# A nanobody against an alphaproteobacterial response regulator

Target, a response regulator from Alphaproteobacteria (possibly a single domain): MTASILIVEDEMLVALEMESILEDEGYDVIGVAADLPGTLAYADRKIDLALVDLNLRDGLTGPQIGERLANEQKAGVLFVTANPRLLGDGISGTIGVLTKPTDKASLTSAVAFALRRLRGEAAEAPPTLRCFG

Starting nanobody: EVQLLESGGGEVQPGGSLRLSCAASGFTLSSYAMSWYRQAPGKQREWVSTITPLGRLYYAESVKGRFTISRDNAKNTLYLQMSSLRAEDTAVYYCAKEDYGSRRSRGYSDTYWGQGTLVTVKP

Folding the sequences together gives this model.
Amino acid sequence: MTASILIVEDEMLVALEMESILEDEGYDVIGVAADLPGTLAYADRKIDLALVDLNLRDGLTGPQIGERLANEQKAGVLFVTANPRLLGDGISGTIGVLTKPTDKASLTSAVAFALRRLRGEAAEAPPTLRCFG
Amino acid sequence: EVQLLESGGGEVQPGGSLRLSCAASGFTLSSYAMSWYRQAPGKQREWVSTITPLGRLYYAESVKGRFTISRDNAKNTLYLQMSSLRAEDTAVYYCAKEDYGSRRSRGYSDTYWGQGTLVTVKP
């Protein structure tokens, strides 16, 4: 089964780049949301992993989005943000954070790690990813 | 063509109730996530509530317990039942269609808006 990924990012060029990278790696990017209500439009869909920025079109809603996705949709959550300090020690139920700017290698290794961890497989976090828990 | 027409706004005393309606045309309302937003004078538009195609309900913290989103699929109409209204609920309320899932090549969701209906809670 191909992993289904939601991108939550309000900067269109950043979202398109992440989508391109992930699709080239064989993942199913099911969509891009720019804010909390846009994310909720995907709530009925299967979401294996979400990539969530903190500052979005509706303000600093990324932490709430990540928490809802992790706890309500049972999705894996990786934050991808220029402001990782806003997450403190992490958000309950979420996997970790990548600091922007990210490159292809950092993004793909973090996603692969997150998916292995969600499957209960042993995996070492890449050095660019700060894990929670 | 997608059209959303809100109605049911008006003036109400604090603690009062109103029911807003949003008549949808050009699409099947129950096939999409549908939302209410509001915009108070001098403020940015803010999200209020969402109902998904499967009927999951979501609310902003500021309205949880006081507002109820619902729909009538036979009438293709979205509702917002508002109770225990307060002065800070005064705003233009907008119905919105949240597009999703079919934009794989672009990877982007869109929102379509109605014209709004004014709710005024008297001091």

The site centres on the target helix running from L36 to A43 and the loop residue D44 just beyond it. The nanobody meets this stretch with its framework and two binding loops, CDR2 and CDR3, and CDR3 also reaches target D10, M12 and V32. Numbering is sequential along each chain, not by an antibody scheme.

All structures and binding effects here are computed, not measured at the bench. Each variant is built from, and compared with, the best design so far, called the incumbent.

## CDR2 and CDR3 at the end of the helix

The first mutation, T52K, replaces a CDR2 threonine that rests against target D44 and hydrogen-bonds to it. Introducing T52K sharply lowers the binder's predicted affinity. No reliable bound structure emerges. Lysine would complement aspartate's charge, but it is probably too long for this close contact.

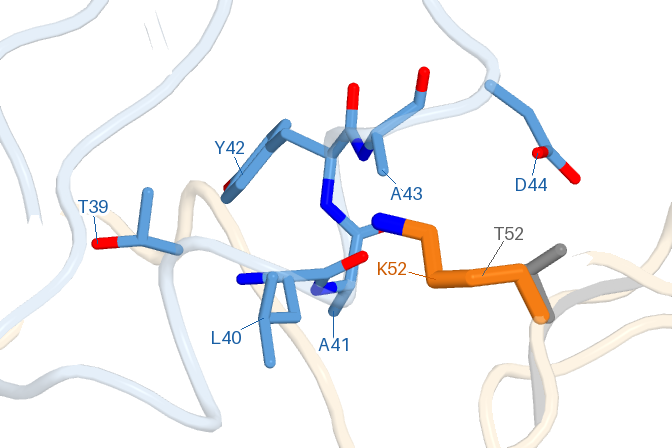
T52K laid onto the incumbent's pose near target L40, A41 and D44, with the old side chain gray, the new one orange and target residues blue. Here and below, any dashes link polar atoms that lie close in one sampled model; the description keeps to bonds found in a majority of the models.

Y58F/Y100R changes two tyrosines: Y58 in CDR2 lies against target L40 and A43 and hydrogen-bonds to target Q73, while Y100 in CDR3 leans on target Y42. Put simply, the pair is predicted to make the binder stick more tightly, and this variant becomes the incumbent. F58 keeps the nonpolar contacts but loses the hydrogen bond. Backbone hydrogen bonds appear from R100 to target Y42 and from binder Y59 to target R68. These may explain the gain, though neither mutation can be credited alone.

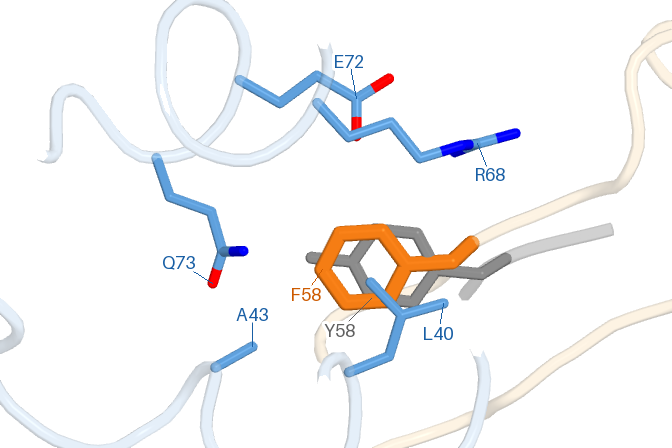
Y58F beside target L40, A43, R68 and Q73.

L54V/F58M alters that phenylalanine over target L40 and A43, along with a CDR2 leucine that touches target D44 and bonds to it through the backbone. Introducing the pair greatly decreases computed affinity. The binder cannot be placed with confidence. Losing the ring or crowding the loop with a branched valine could each be responsible.

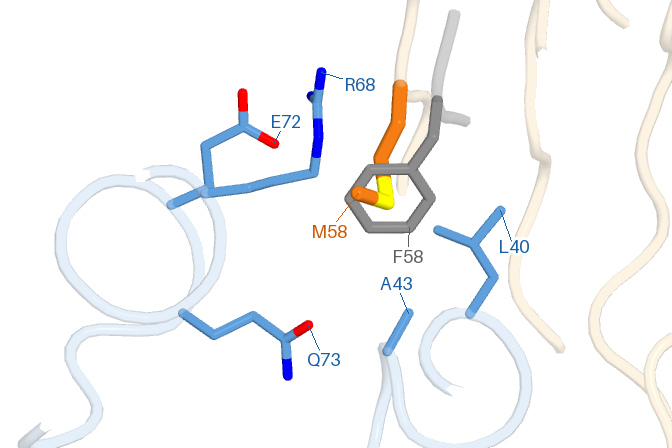
F58M among target L40, A43, R68 and Q73.

R56E/R100Y/R104N removes three binder arginines. R56 hydrogen-bonds to the backbone of target A43, R100 has its backbone bond to target Y42, and R104 in CDR3 forms a salt bridge with target E19. Introduce these mutations and what you get is a steep decline in predicted binding. The complex is too uncertain to read, but stripping positive charge and placing a glutamate near target D44 plausibly suits this acidic site poorly.

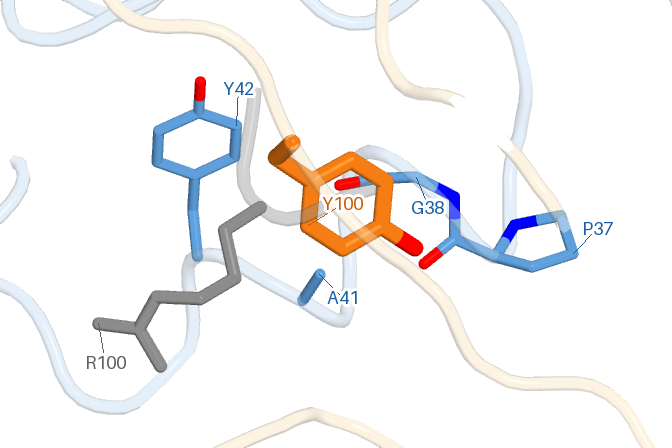
R100Y laid onto the incumbent's pose, near target P37, G38, A41 and Y42.

In L54H/G101Y/R103L, the outgoing L54 and G101 have made backbone hydrogen bonds to target D44 and Y42 respectively, while R103 in CDR3 has no lasting partner. Swapping in all three is expected to leave a much weaker binder. Yet H54 keeps the backbone bond and adds a hydrogen bond to target D44, L103 meets target E19 and V32, and binder R56 bonds to target Q73. Y101 loses its backbone bond and only grazes target Y42. Glycine may allow a loop shape that tyrosine cannot, although these contacts do not explain so large a loss.

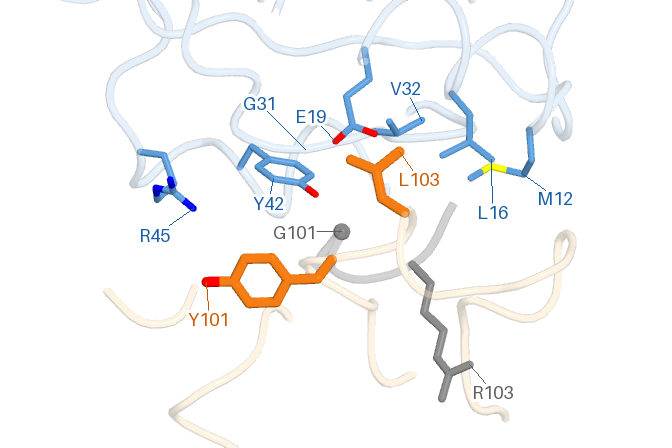
R103L and G101Y with target E19, V32, Y42 and R45.

## Aromatic side chains on either side of the site

Y108F removes the hydroxyl from a CDR3 tyrosine that, in the incumbent, sits against target A34. Introducing it keeps predicted affinity about the same, so Y108 stays. F108 touches target D10, M12, V32 and A34, a reminder that wider contact need not mean tighter binding.

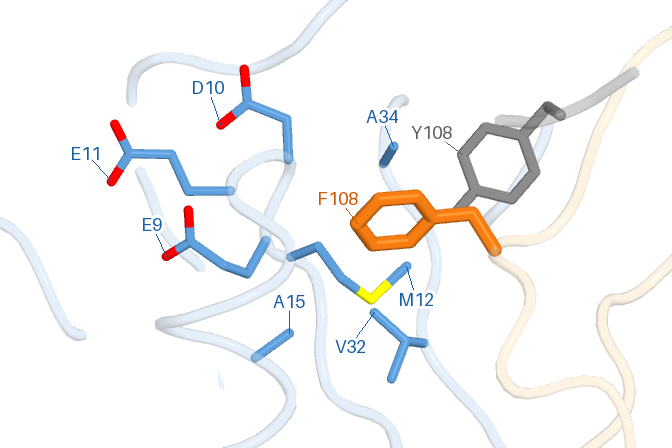
Y108F near target D10, M12, V32 and A34, with the old binder laid onto the new pose.

F58I exchanges the ring covering target L40 and A43 for a branched aliphatic group. Put simply, the modelled binder sticks far less tightly. It finds no dependable position on the target. Hydrophobicity alone seems insufficient here, and the flat ring shared by tyrosine and phenylalanine probably supplies the fit.

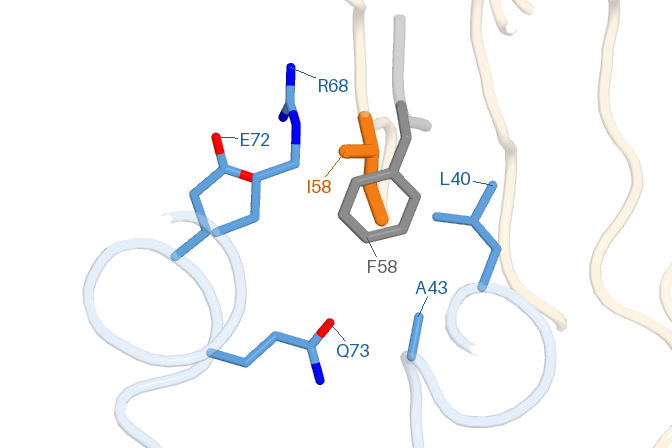
F58I facing target L40, A43, R68 and Q73.

## The helix face and its neighbouring loops

E98I changes a CDR3 glutamate that only brushes target P37 and A41. Introducing E98I increases computed affinity, and the mutation is carried forward. I98 settles against target P37. The likely reason is that proline and alanine offer a carboxylate no compensation for lost water, whereas isoleucine suits their nonpolar surface.

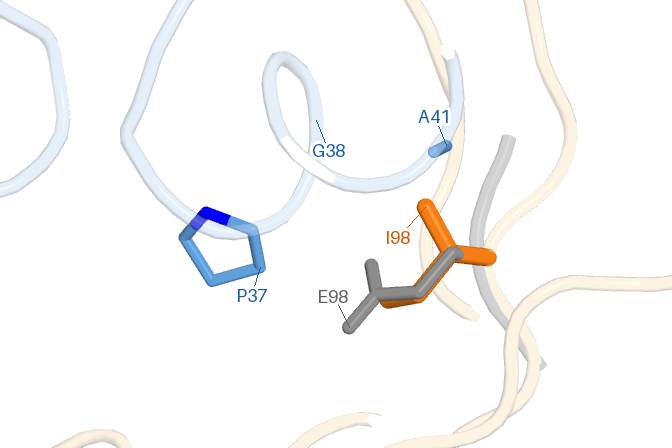
E98I next to target P37, G38 and A41.

Y108F returns in this new background, where Y108 hydrogen-bonds to the target backbone from E9 to M12 and also contacts target V32 and A34. Introduce it and what you get is essentially no shift in predicted binding, so the incumbent stands. F108 covers much the same patch without the hydrogen bonds. The ring probably does most of the work, with the hydroxyl's bonds merely repaying the cost of leaving water.

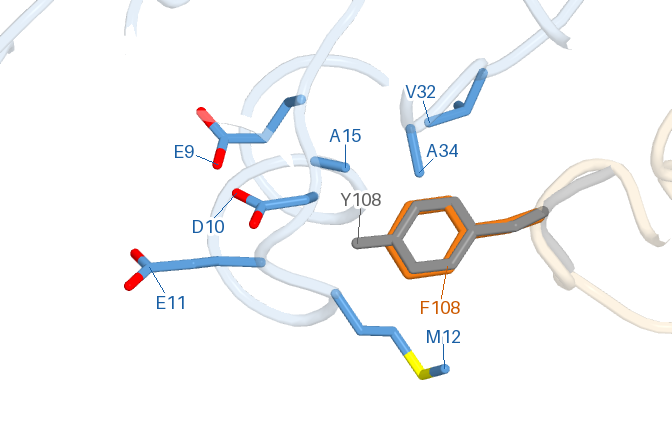
Y108F against target E9, D10, E11, M12, V32 and A34.

T52Y puts a large ring in place of the threonine bonded to target D44. Swapping it in is predicted to leave a far weaker binder. No trustworthy arrangement of the complex results. Together with T52K, this suggests that position 52 has room only for a small side chain.

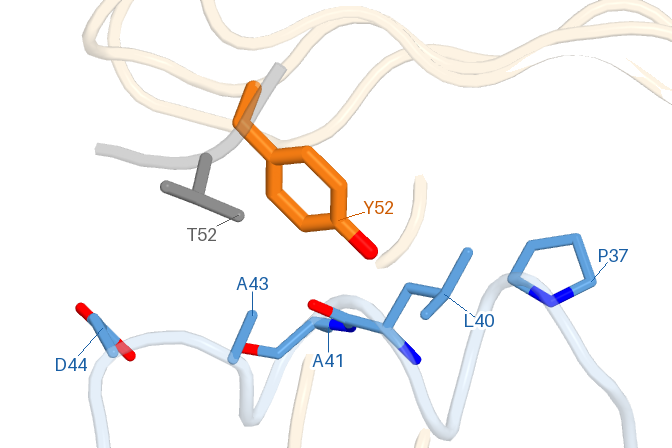
T52Y near target L40, A41, A43 and D44.

## Around target A41, Y42 and D44

R56S/R100Y/S109G touches both loops. R56 bonds to the backbone of target A43, R100 now lies along target A41, Y42 and the like-charged R45, and S109 skims target V32, G38 and R57. Introducing the trio lowers modelled affinity. Y100 hydrogen-bonds to target D35 and contacts target G38, A41 and Y42, but S56 scarcely reaches target D44 and G109 has no consistent contact. Losing the R56 bond may outweigh the additions, though its effect is not isolated.

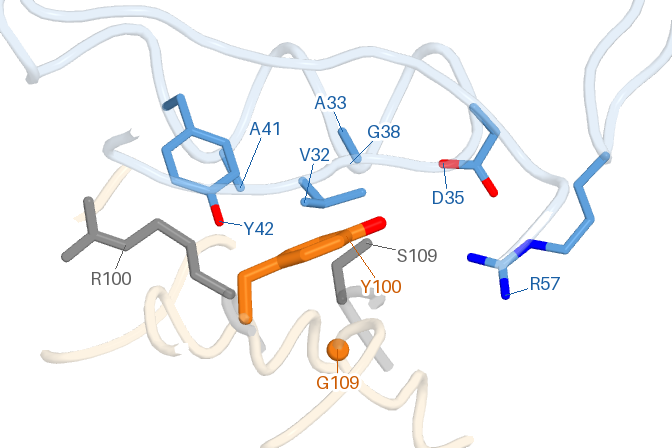
R100Y and S109G with target V32, D35, G38, A41, Y42 and R57.

P53T/R100Y replaces the same arginine and a CDR2 proline that lightly touches target D44. Put simply, the binder is expected to stick less tightly. T53 gains a backbone hydrogen bond to target D44, and Y100 rests on target A41 and Y42. The proline may have helped hold CDR2 in shape, or tyrosine may fit position 100 less well.

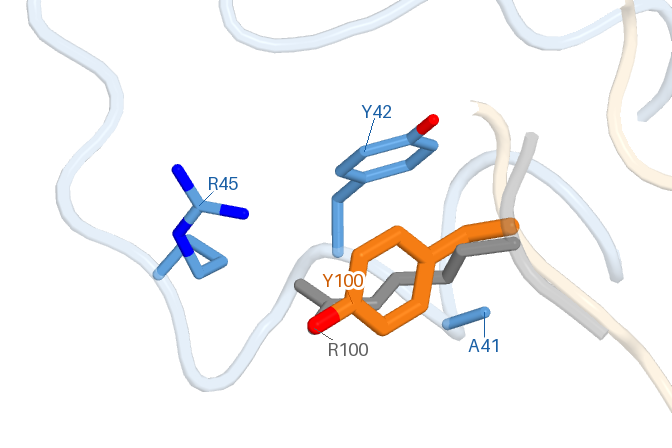
R100Y beside target A41, Y42 and R45.

P53H/L54Y/R100W brings aromatic rings to the proline and leucine beside target D44 and to the arginine over target A41 and Y42. Introducing them decreases predicted affinity severely. With no credible bound model, crowding is a reasonable guess, but it cannot be assigned to one position.

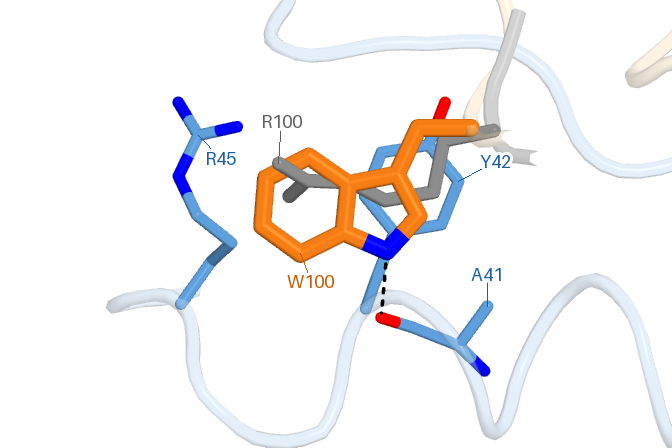
R100W with target A41, Y42 and R45.

R100M changes only the arginine lying along target A41, Y42 and R45. Introduce it and computed binding hardly shifts, so R100 remains. M100 keeps the contacts with target A41 and Y42 while losing both the contact and the charge repulsion with target R45. Position 100 apparently needs no positive charge.

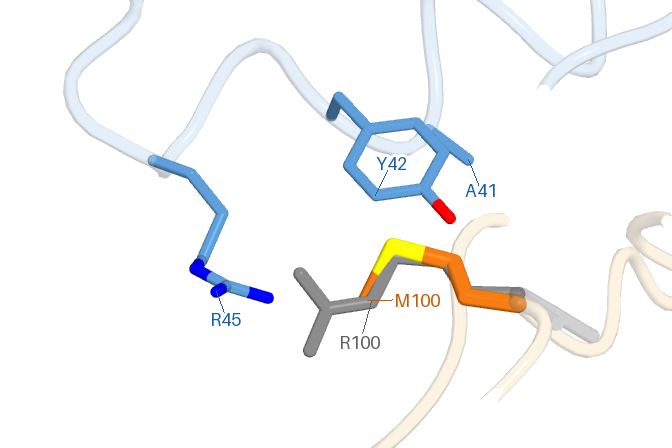
R100M alongside target A41, Y42 and R45.

## Target L40 and the surface under CDR3

T50Y enlarges a CDR2 threonine that nestles against target L40. Swapping it in is expected to leave a much weaker binder. The binding geometry becomes uncertain. Binder W47 and F58 also gather around that leucine, probably leaving no space for another ring.

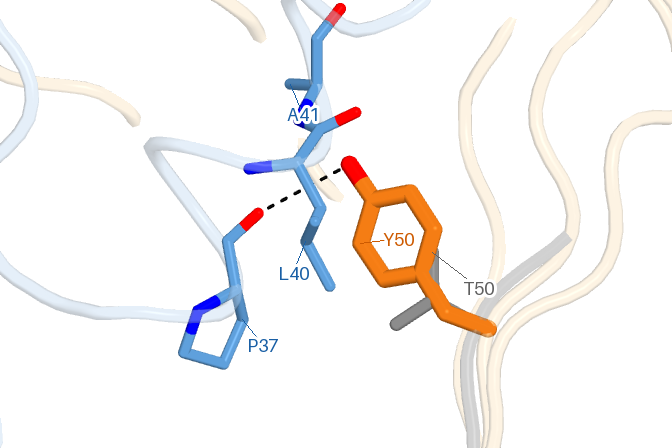
T50Y by target P37, L40 and A41.

R100I/Y108F/D110E lies wholly in CDR3. R100 sits near target R45, Y108 bonds to the target backbone from E9 to M12, and D110 has no regular contact. Introducing these mutations raises predicted affinity, giving a new incumbent. I100 contacts target A41 and Y42, F108 covers target E9, D10, M12, V32 and A34, and E110 remains unengaged. Isoleucine may offer a compact fit without repulsion. However, R100M and Y108F were each about neutral alone, so charge removal seems insufficient, and the gain belongs to the combination.

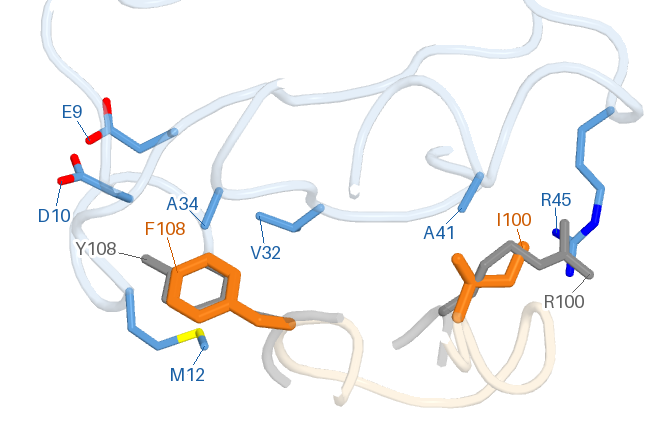
Y108F and R100I with target D10, M12, V32, A34, A41 and R45.

## What this target wants from a binder

The best design overall carries Y58F/E98I/Y100I/Y108F/D110E relative to the start. It is predicted to bind far better, and its interface is modelled with confidence.

Its sequence: EVQLLESGGGEVQPGGSLRLSCAASGFTLSSYAMSWYRQAPGKQREWVSTITPLGRLFYAESVKGRFTISRDNAKNTLYLQMSSLRAEDTAVYYCAKIDIGSRRSRGFSETYWGQGTLVTVKP

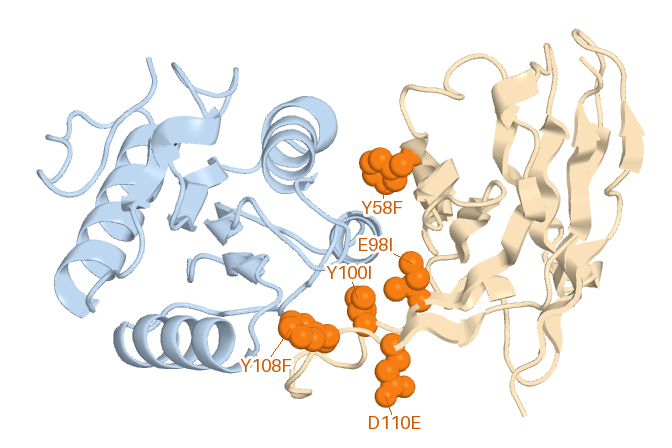
The whole final complex, with the target pale blue, the binder pale orange and side chains that differ from the start as orange spheres.

The predictions favor a largely nonpolar cover for the target helix. Binder A33, Y37, W47 and T50 meet target L36, P37, L40 and A41, although only T50 among these is varied. An aromatic ring at binder position 58 suits target L40 and A43, and isoleucine at 98 suits target P37 better than glutamate does. Position 100 accommodates nonpolar side chains over target A41 and Y42, while 108 accepts either phenylalanine or tyrosine.

Around that core, the favored designs keep their polar contacts: the small T52 and the L54 backbone with target D44, R56 with target A43, the Y59 backbone with target R68, and a CDR3 arginine (R106 in the final design) with target E19.

The predictions argue most clearly against bulk at binder positions 50 and 52 and against losing the ring at 58. Changes to P53, L54, R56 and G101, and removal of several arginines at once, also appear unfavorable, but that evidence comes only from combined mutations.